Scientist: The target is a bacterial N-acetyltransferase domain-containing protein.

Its sequence is: MELTVRFDARDAAFDVRKRVFMDEQGYENEFDQIDDDPRCIHVTLYVDGEVAGCSRVFPEELERAAALDAPKSPACEFDEGIGASETYLLGRVAVLGEYRRRGLASEIVRASDDAARAAGARLVKLHAQECVRDLYAKMGYTQISDVDYEDEGQPHLWMAKRL

The starting minibinder is: GEVVIDYRVPAEEIDSMDTSELYAAGVEAAMAEAGPSLAASNIEITFRDPVQLPDGDYVYRIRVRWRQ

Colleague: Every structure and binding outcome here is a computed prediction, not a measurement.

Scientist: The first mutant changes the binder's threonine 19 to lysine. Thr19, in helix 2, rests against the target's Glu107 and hydrogen bonds to it. Does the edit improve binding, or is it a liability?

Colleague: It's predicted to be a serious liability. No reliable bound arrangement emerges. Lysine's charge might seem to suit glutamate, but its long chain may fit poorly where a compact threonine sits.

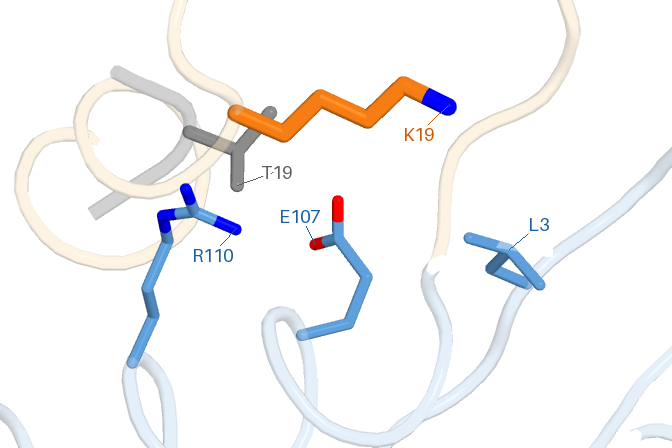
Threonine 19 to lysine, with the old side chain gray, the new one orange, and the target's Leu3, Glu107 and Arg110 blue. Throughout, dashed lines are the polar contacts of just the one model drawn; the description keeps to bonds found in a majority of the models.

Scientist: On the same helix, Tyr23 lies against the target's Val5, Arg110, Ala111 and Asp114 and hydrogen bonds to Glu107. Is binding lower or higher after changing tyrosine 23 to lysine?

Colleague: Much lower, in the prediction. The binder's placement becomes uncertain, plausibly because a flexible, charged chain cannot cover that patch as a broad ring does.

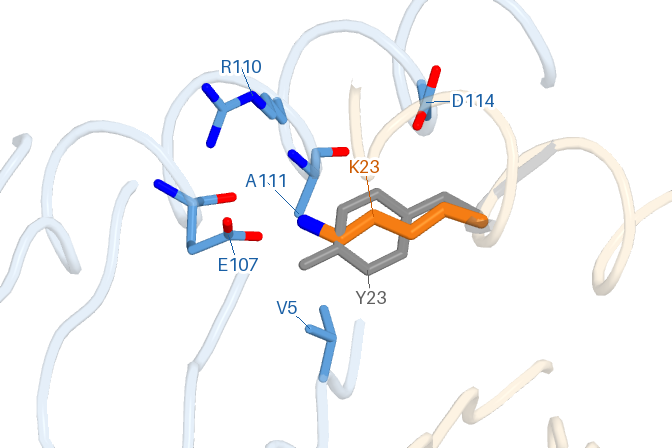
Tyrosine 23 to lysine, overlaid on the earlier design's pose, with target residues Val5, Glu107, Arg110, Ala111 and Asp114.

Scientist: Ser41, in a binder loop, only grazes the target's Phe7 and Asp8. Is the serine 41 to threonine mutant worth synthesizing for tighter binding?

Colleague: Yes, likely worth it. Predicted binding improves, so this becomes the best design so far. Thr41 settles against the target's Phe7 and Ile41, and its extra methyl group probably suits those nonpolar neighbors.

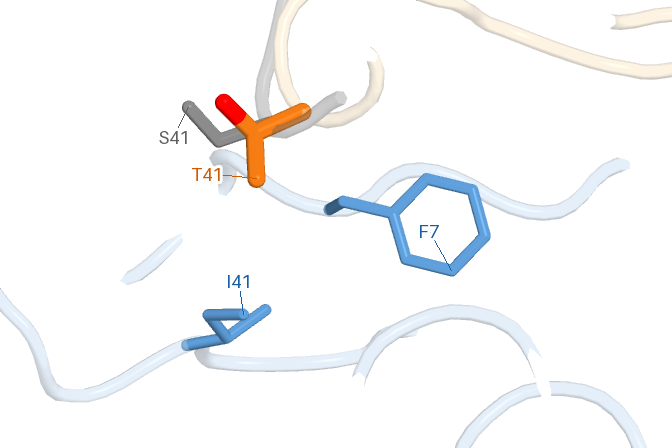
Serine 41 to threonine, beside the target's Phe7 and Ile41.

Scientist: Keeping Thr41, take arginine 48 to phenylalanine. Arg48, on the binder's strand 2, leans on the target's Glu2. Does this mutant outperform the best design so far?

Colleague: No, it's predicted to underperform badly. Phe48 still touches Glu2, while the binder's Ile43 gains contact with the target's Phe7, and Asp49 with Met1. However, the binder's Asp18 loses its salt bridge to the target's Arg110, Thr19 its packing against Glu107, and Tyr23 its packing against Arg110. Those losses may outweigh the gains.

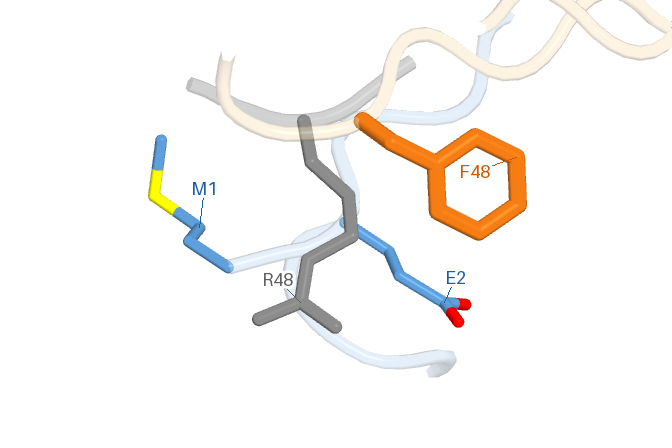
Arginine 48 to phenylalanine, with the target's Met1 and Glu2.

Scientist: At that same spot beside Glu2, is arginine 48 to isoleucine tolerated without loss of affinity?

Colleague: No, predicted affinity drops sharply, and the complex is too uncertain to interpret. Both nonpolar replacements fail, suggesting that a positive charge matters near this target glutamate.

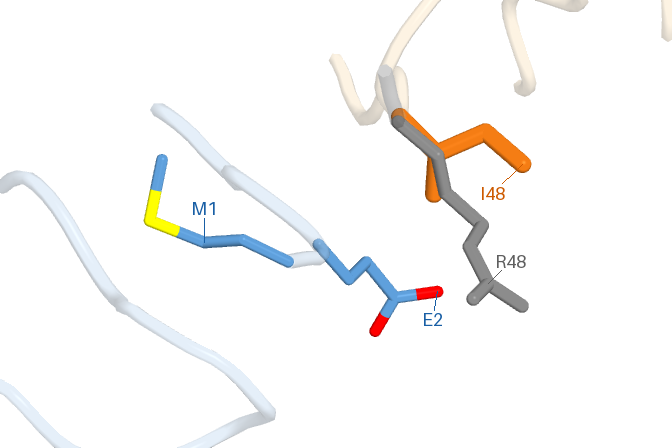
Arginine 48 to isoleucine, with the target's Met1 and Glu2.

Scientist: The binder's loop residue Asp18 forms a salt bridge with the target's Arg110. If the aspartate 18 to tryptophan mutant were built, would it beat the best design so far?

Colleague: Probably not; it's expected to fall far short. Trp18 finds no lasting contact with the target, so the edit apparently gives up a charge pair for nothing.

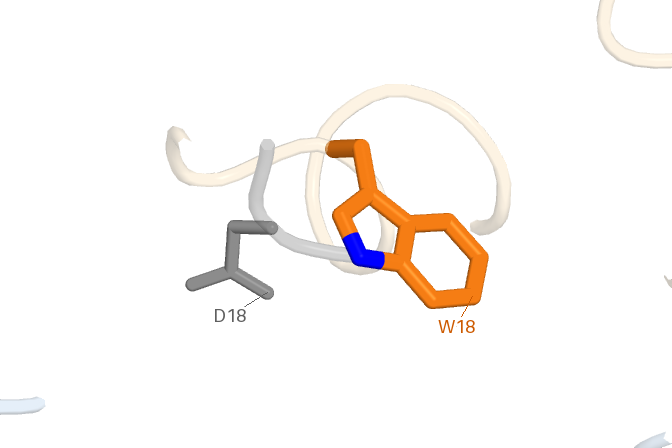
Aspartate 18 to tryptophan, with the old binder overlaid on the new pose and no target residue close enough to draw.

Scientist: Ile45, on the binder's strand 2, shares a backbone hydrogen bond with the target's Val5. Does isoleucine 45 to valine help binding, or hurt it?

Colleague: It hurts modelled binding greatly, leaving no dependable placement. Valine can make the same backbone bond, so the contacts don't explain this.

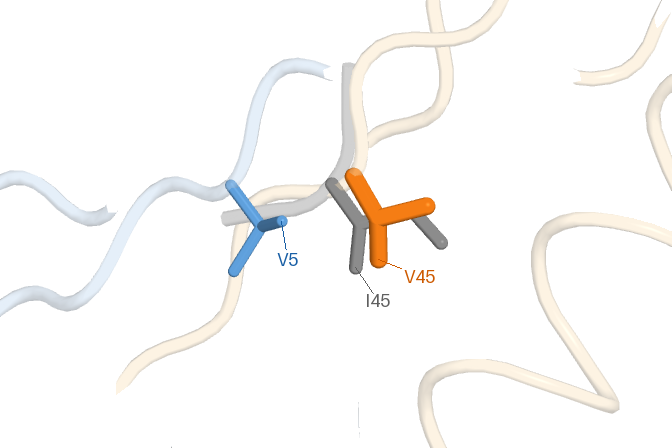
Isoleucine 45 to valine, beside the target's Val5.

Scientist: Back at Thr19, which hydrogen bonds to the target's Glu107, is binding lower or higher with threonine 19 to leucine?

Colleague: Far lower, as computed, and the bound position is unclear. Leucine is bulkier and has no hydroxyl to offer the glutamate; either could be responsible.

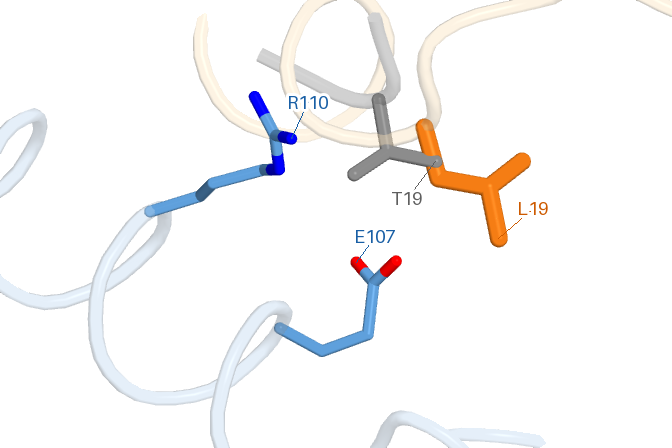
Threonine 19 to leucine, with the target's Glu107 and Arg110.

Scientist: What about threonine 19 to tyrosine, at that same contact with Glu107? Is it worth making for tighter binding?

Colleague: No, it's predicted to bind far worse, again without a trustworthy complex. Tyrosine has a hydroxyl, but holds it much farther from the backbone. Together with lysine and leucine, this suggests the site needs a small side chain, probably one that donates a hydrogen bond.

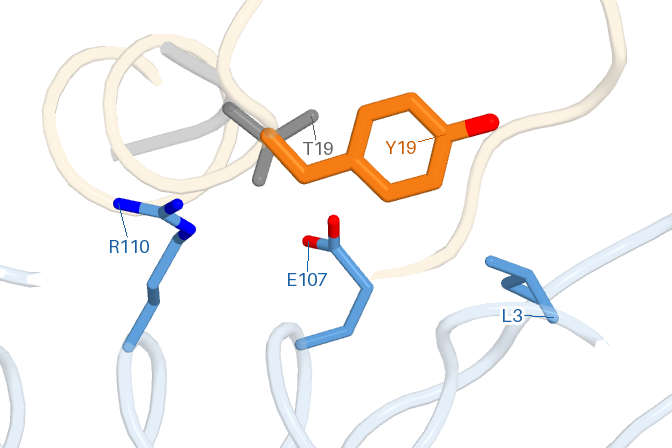
Threonine 19 to tyrosine, with the target's Leu3, Glu107 and Arg110.

Scientist: Glu44, on the binder's strand 2, touches the target's Thr4 and Arg6 and forms a salt bridge with the latter. Does glutamate 44 to isoleucine outperform the best design so far?

Colleague: No, its predicted binding is much weaker, and no convincing arrangement appears. Isoleucine generally suits strands, but it is probably a poor partner for these polar target residues.

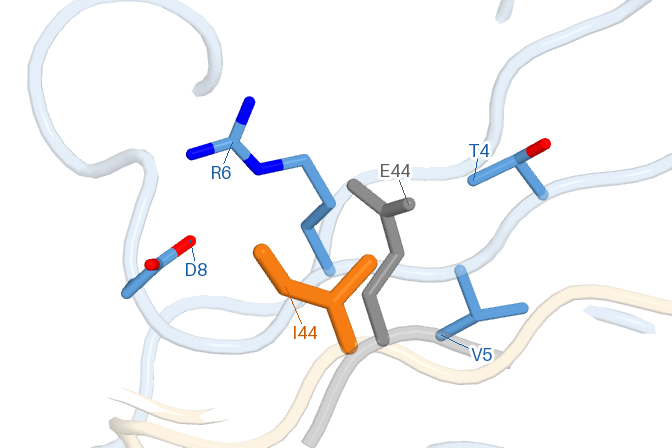
Glutamate 44 to isoleucine, with target residues Thr4, Val5, Arg6 and Asp8.

Scientist: Glutamate 44 to arginine changes that same partner of Thr4 and Arg6. Is it tolerated without losing affinity?

Colleague: No, a large loss is expected. The binder's position is unresolved, though repulsion from the target's Arg6 is a plausible cause. Both replacements point toward a preference for an acidic residue here.

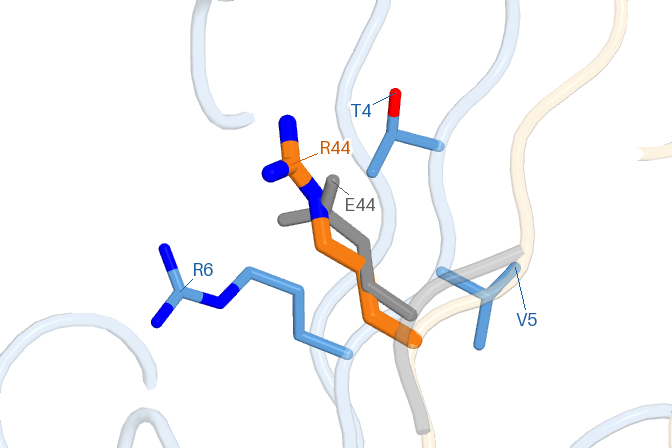
Glutamate 44 to arginine, with the target's Thr4, Val5 and Arg6.

Scientist: The binder's Thr41 sits against the target's Phe7 and Ile41. If built, would threonine 41 to methionine beat the best design so far?

Colleague: Probably not; they're predicted to be about even, so threonine stays. Met41 only brushes the target's Phe7 and Asp8, much as serine does, so contacts alone don't explain why it keeps pace.

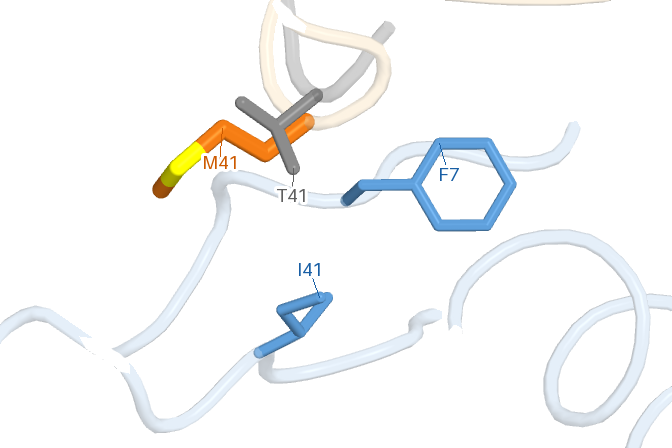
Threonine 41 to methionine, beside the target's Phe7 and Ile41.

Scientist: Thr46, on the binder's strand 2, touches the target's Glu2 and hydrogen bonds to Thr4. Is threonine 46 to phenylalanine an improvement or a liability?

Colleague: A major liability for predicted binding, with no well-defined complex. The ring cannot make threonine's side-chain hydrogen bonds and may crowd the paired strands.

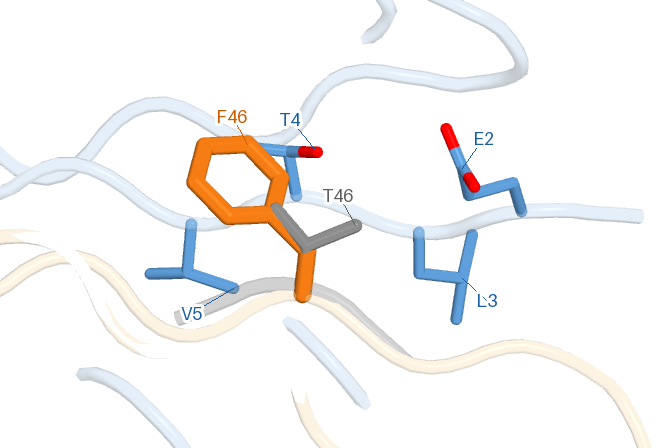
Threonine 46 to phenylalanine, overlaid on the earlier design's pose, with target residues Glu2, Leu3, Thr4 and Val5.

Scientist: In the best design so far, Tyr23 lies against the target's Val5, Arg110, Ala111 and Asp114. Is binding lower or higher after tyrosine 23 to phenylalanine?

Colleague: Much higher, by prediction, and the edit is carried forward. The ring now meets the target's Phe7, Asp114 and Ala118. The binder's Asp18 adds packing against the target's Arg110, and its Ser20 gains a hydrogen bond to Asp114. Tyrosine's original bond to Glu107 is already absent in the Thr41 design, so shedding the hydroxyl may cost little and let the ring settle better.

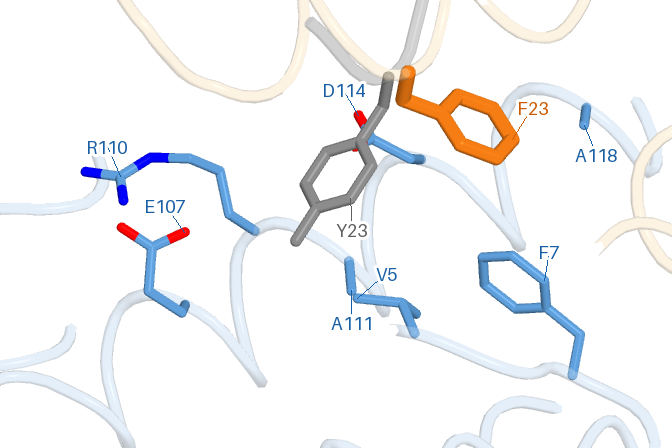
Tyrosine 23 to phenylalanine, among target residues Val5, Phe7, Glu107, Arg110, Ala111, Asp114 and Ala118.

Scientist: With Phe23 now against the target's Phe7, Asp114 and Ala118, is phenylalanine 23 to leucine worth synthesizing?

Colleague: No, it's expected to bind far worse. Leu23 reaches the target's Val5, Ala111 and Asp114, but the new contacts from the binder's Asp18 and Ser20 disappear. Being nonpolar seems insufficient; the ring's size and flatness probably matter.

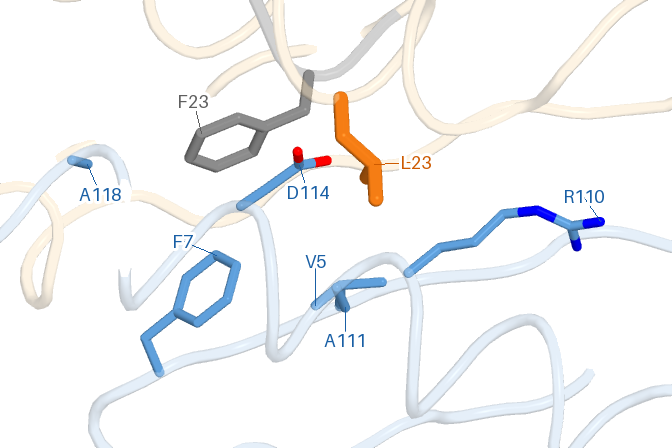
Phenylalanine 23 to leucine, among target residues Val5, Phe7, Arg110, Ala111, Asp114 and Ala118.

Scientist: Val27, in the binder's helix 2, has no consistent contact with the target. Does valine 27 to arginine outperform the best design so far?

Colleague: Yes, it's predicted to bind better, and it is kept. Arg27 forms a salt bridge with the target's Asp114 and lies against Ala118. The binder's Phe23 trades the target's Phe7 for Val5, Arg110 and Ala111. Meanwhile, the binder's Ser20 loses its bond to Asp114, and Glu44 its salt bridge to Arg6, so that bridge seems dispensable here. The gain likely comes from arginine reaching a charge that valine cannot use.

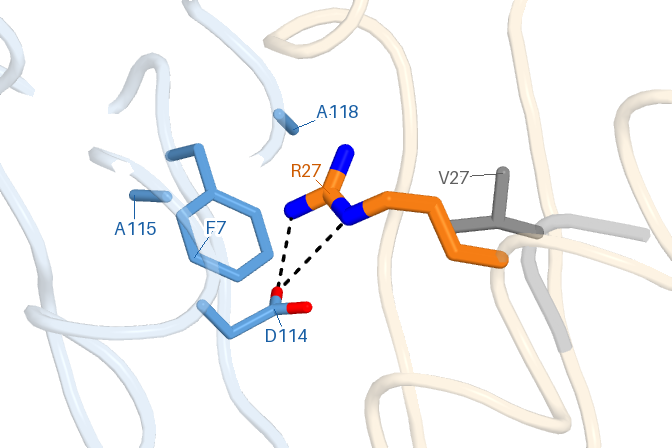
Valine 27 to arginine, with the target's Phe7, Asp114, Ala115 and Ala118.

Scientist: Which design is best overall?

Colleague: The one combining serine 41 to threonine, tyrosine 23 to phenylalanine and valine 27 to arginine. It is predicted to bind far better than the start, with a confidently modelled interface.

Its sequence is: GEVVIDYRVPAEEIDSMDTSELFAAGREAAMAEAGPSLAATNIEITFRDPVQLPDGDYVYRIRVRWRQ

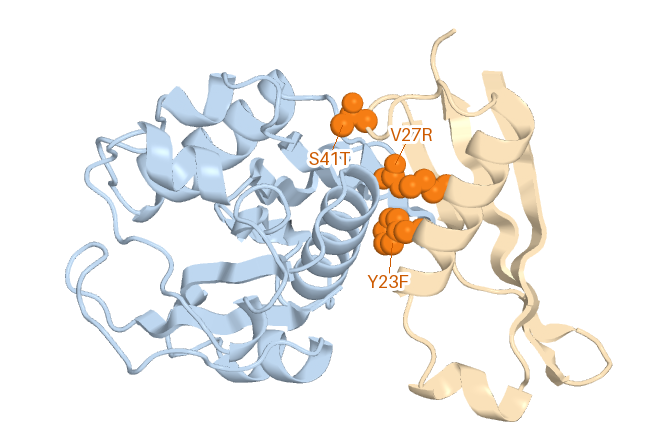
The whole final complex, with the target pale blue, the binder pale orange, and side chains that differ from the start as orange spheres.

Scientist: What does this target want from a binder?

Colleague: The predictions favor a strand paired with the target's own, through backbone bonds from the binder's Ile45 and Phe47 to the target's Val5 and Leu3. Along it, they favor glutamate at 44 near the target's Arg6, isoleucine at 45, threonine at 46 bonding to Thr4, and arginine at 48 pairing with Glu2. In the preceding loop, threonine at 41 suits the target's Phe7 and Ile41, though methionine does about as well.

Against the target's helix, they favor an acid at binder position 18 for Arg110, a small hydrogen bond donor at 19 for Glu107, a plain aromatic ring at 23 over Val5 and Ala111, and a long positive side chain at 27 for Asp114. They argue against enlarging 19, putting lysine or leucine at 23, shortening 45, reversing the charge at 44, or swapping the polar residues at 18, 44, 46 and 48 for hydrophobic ones.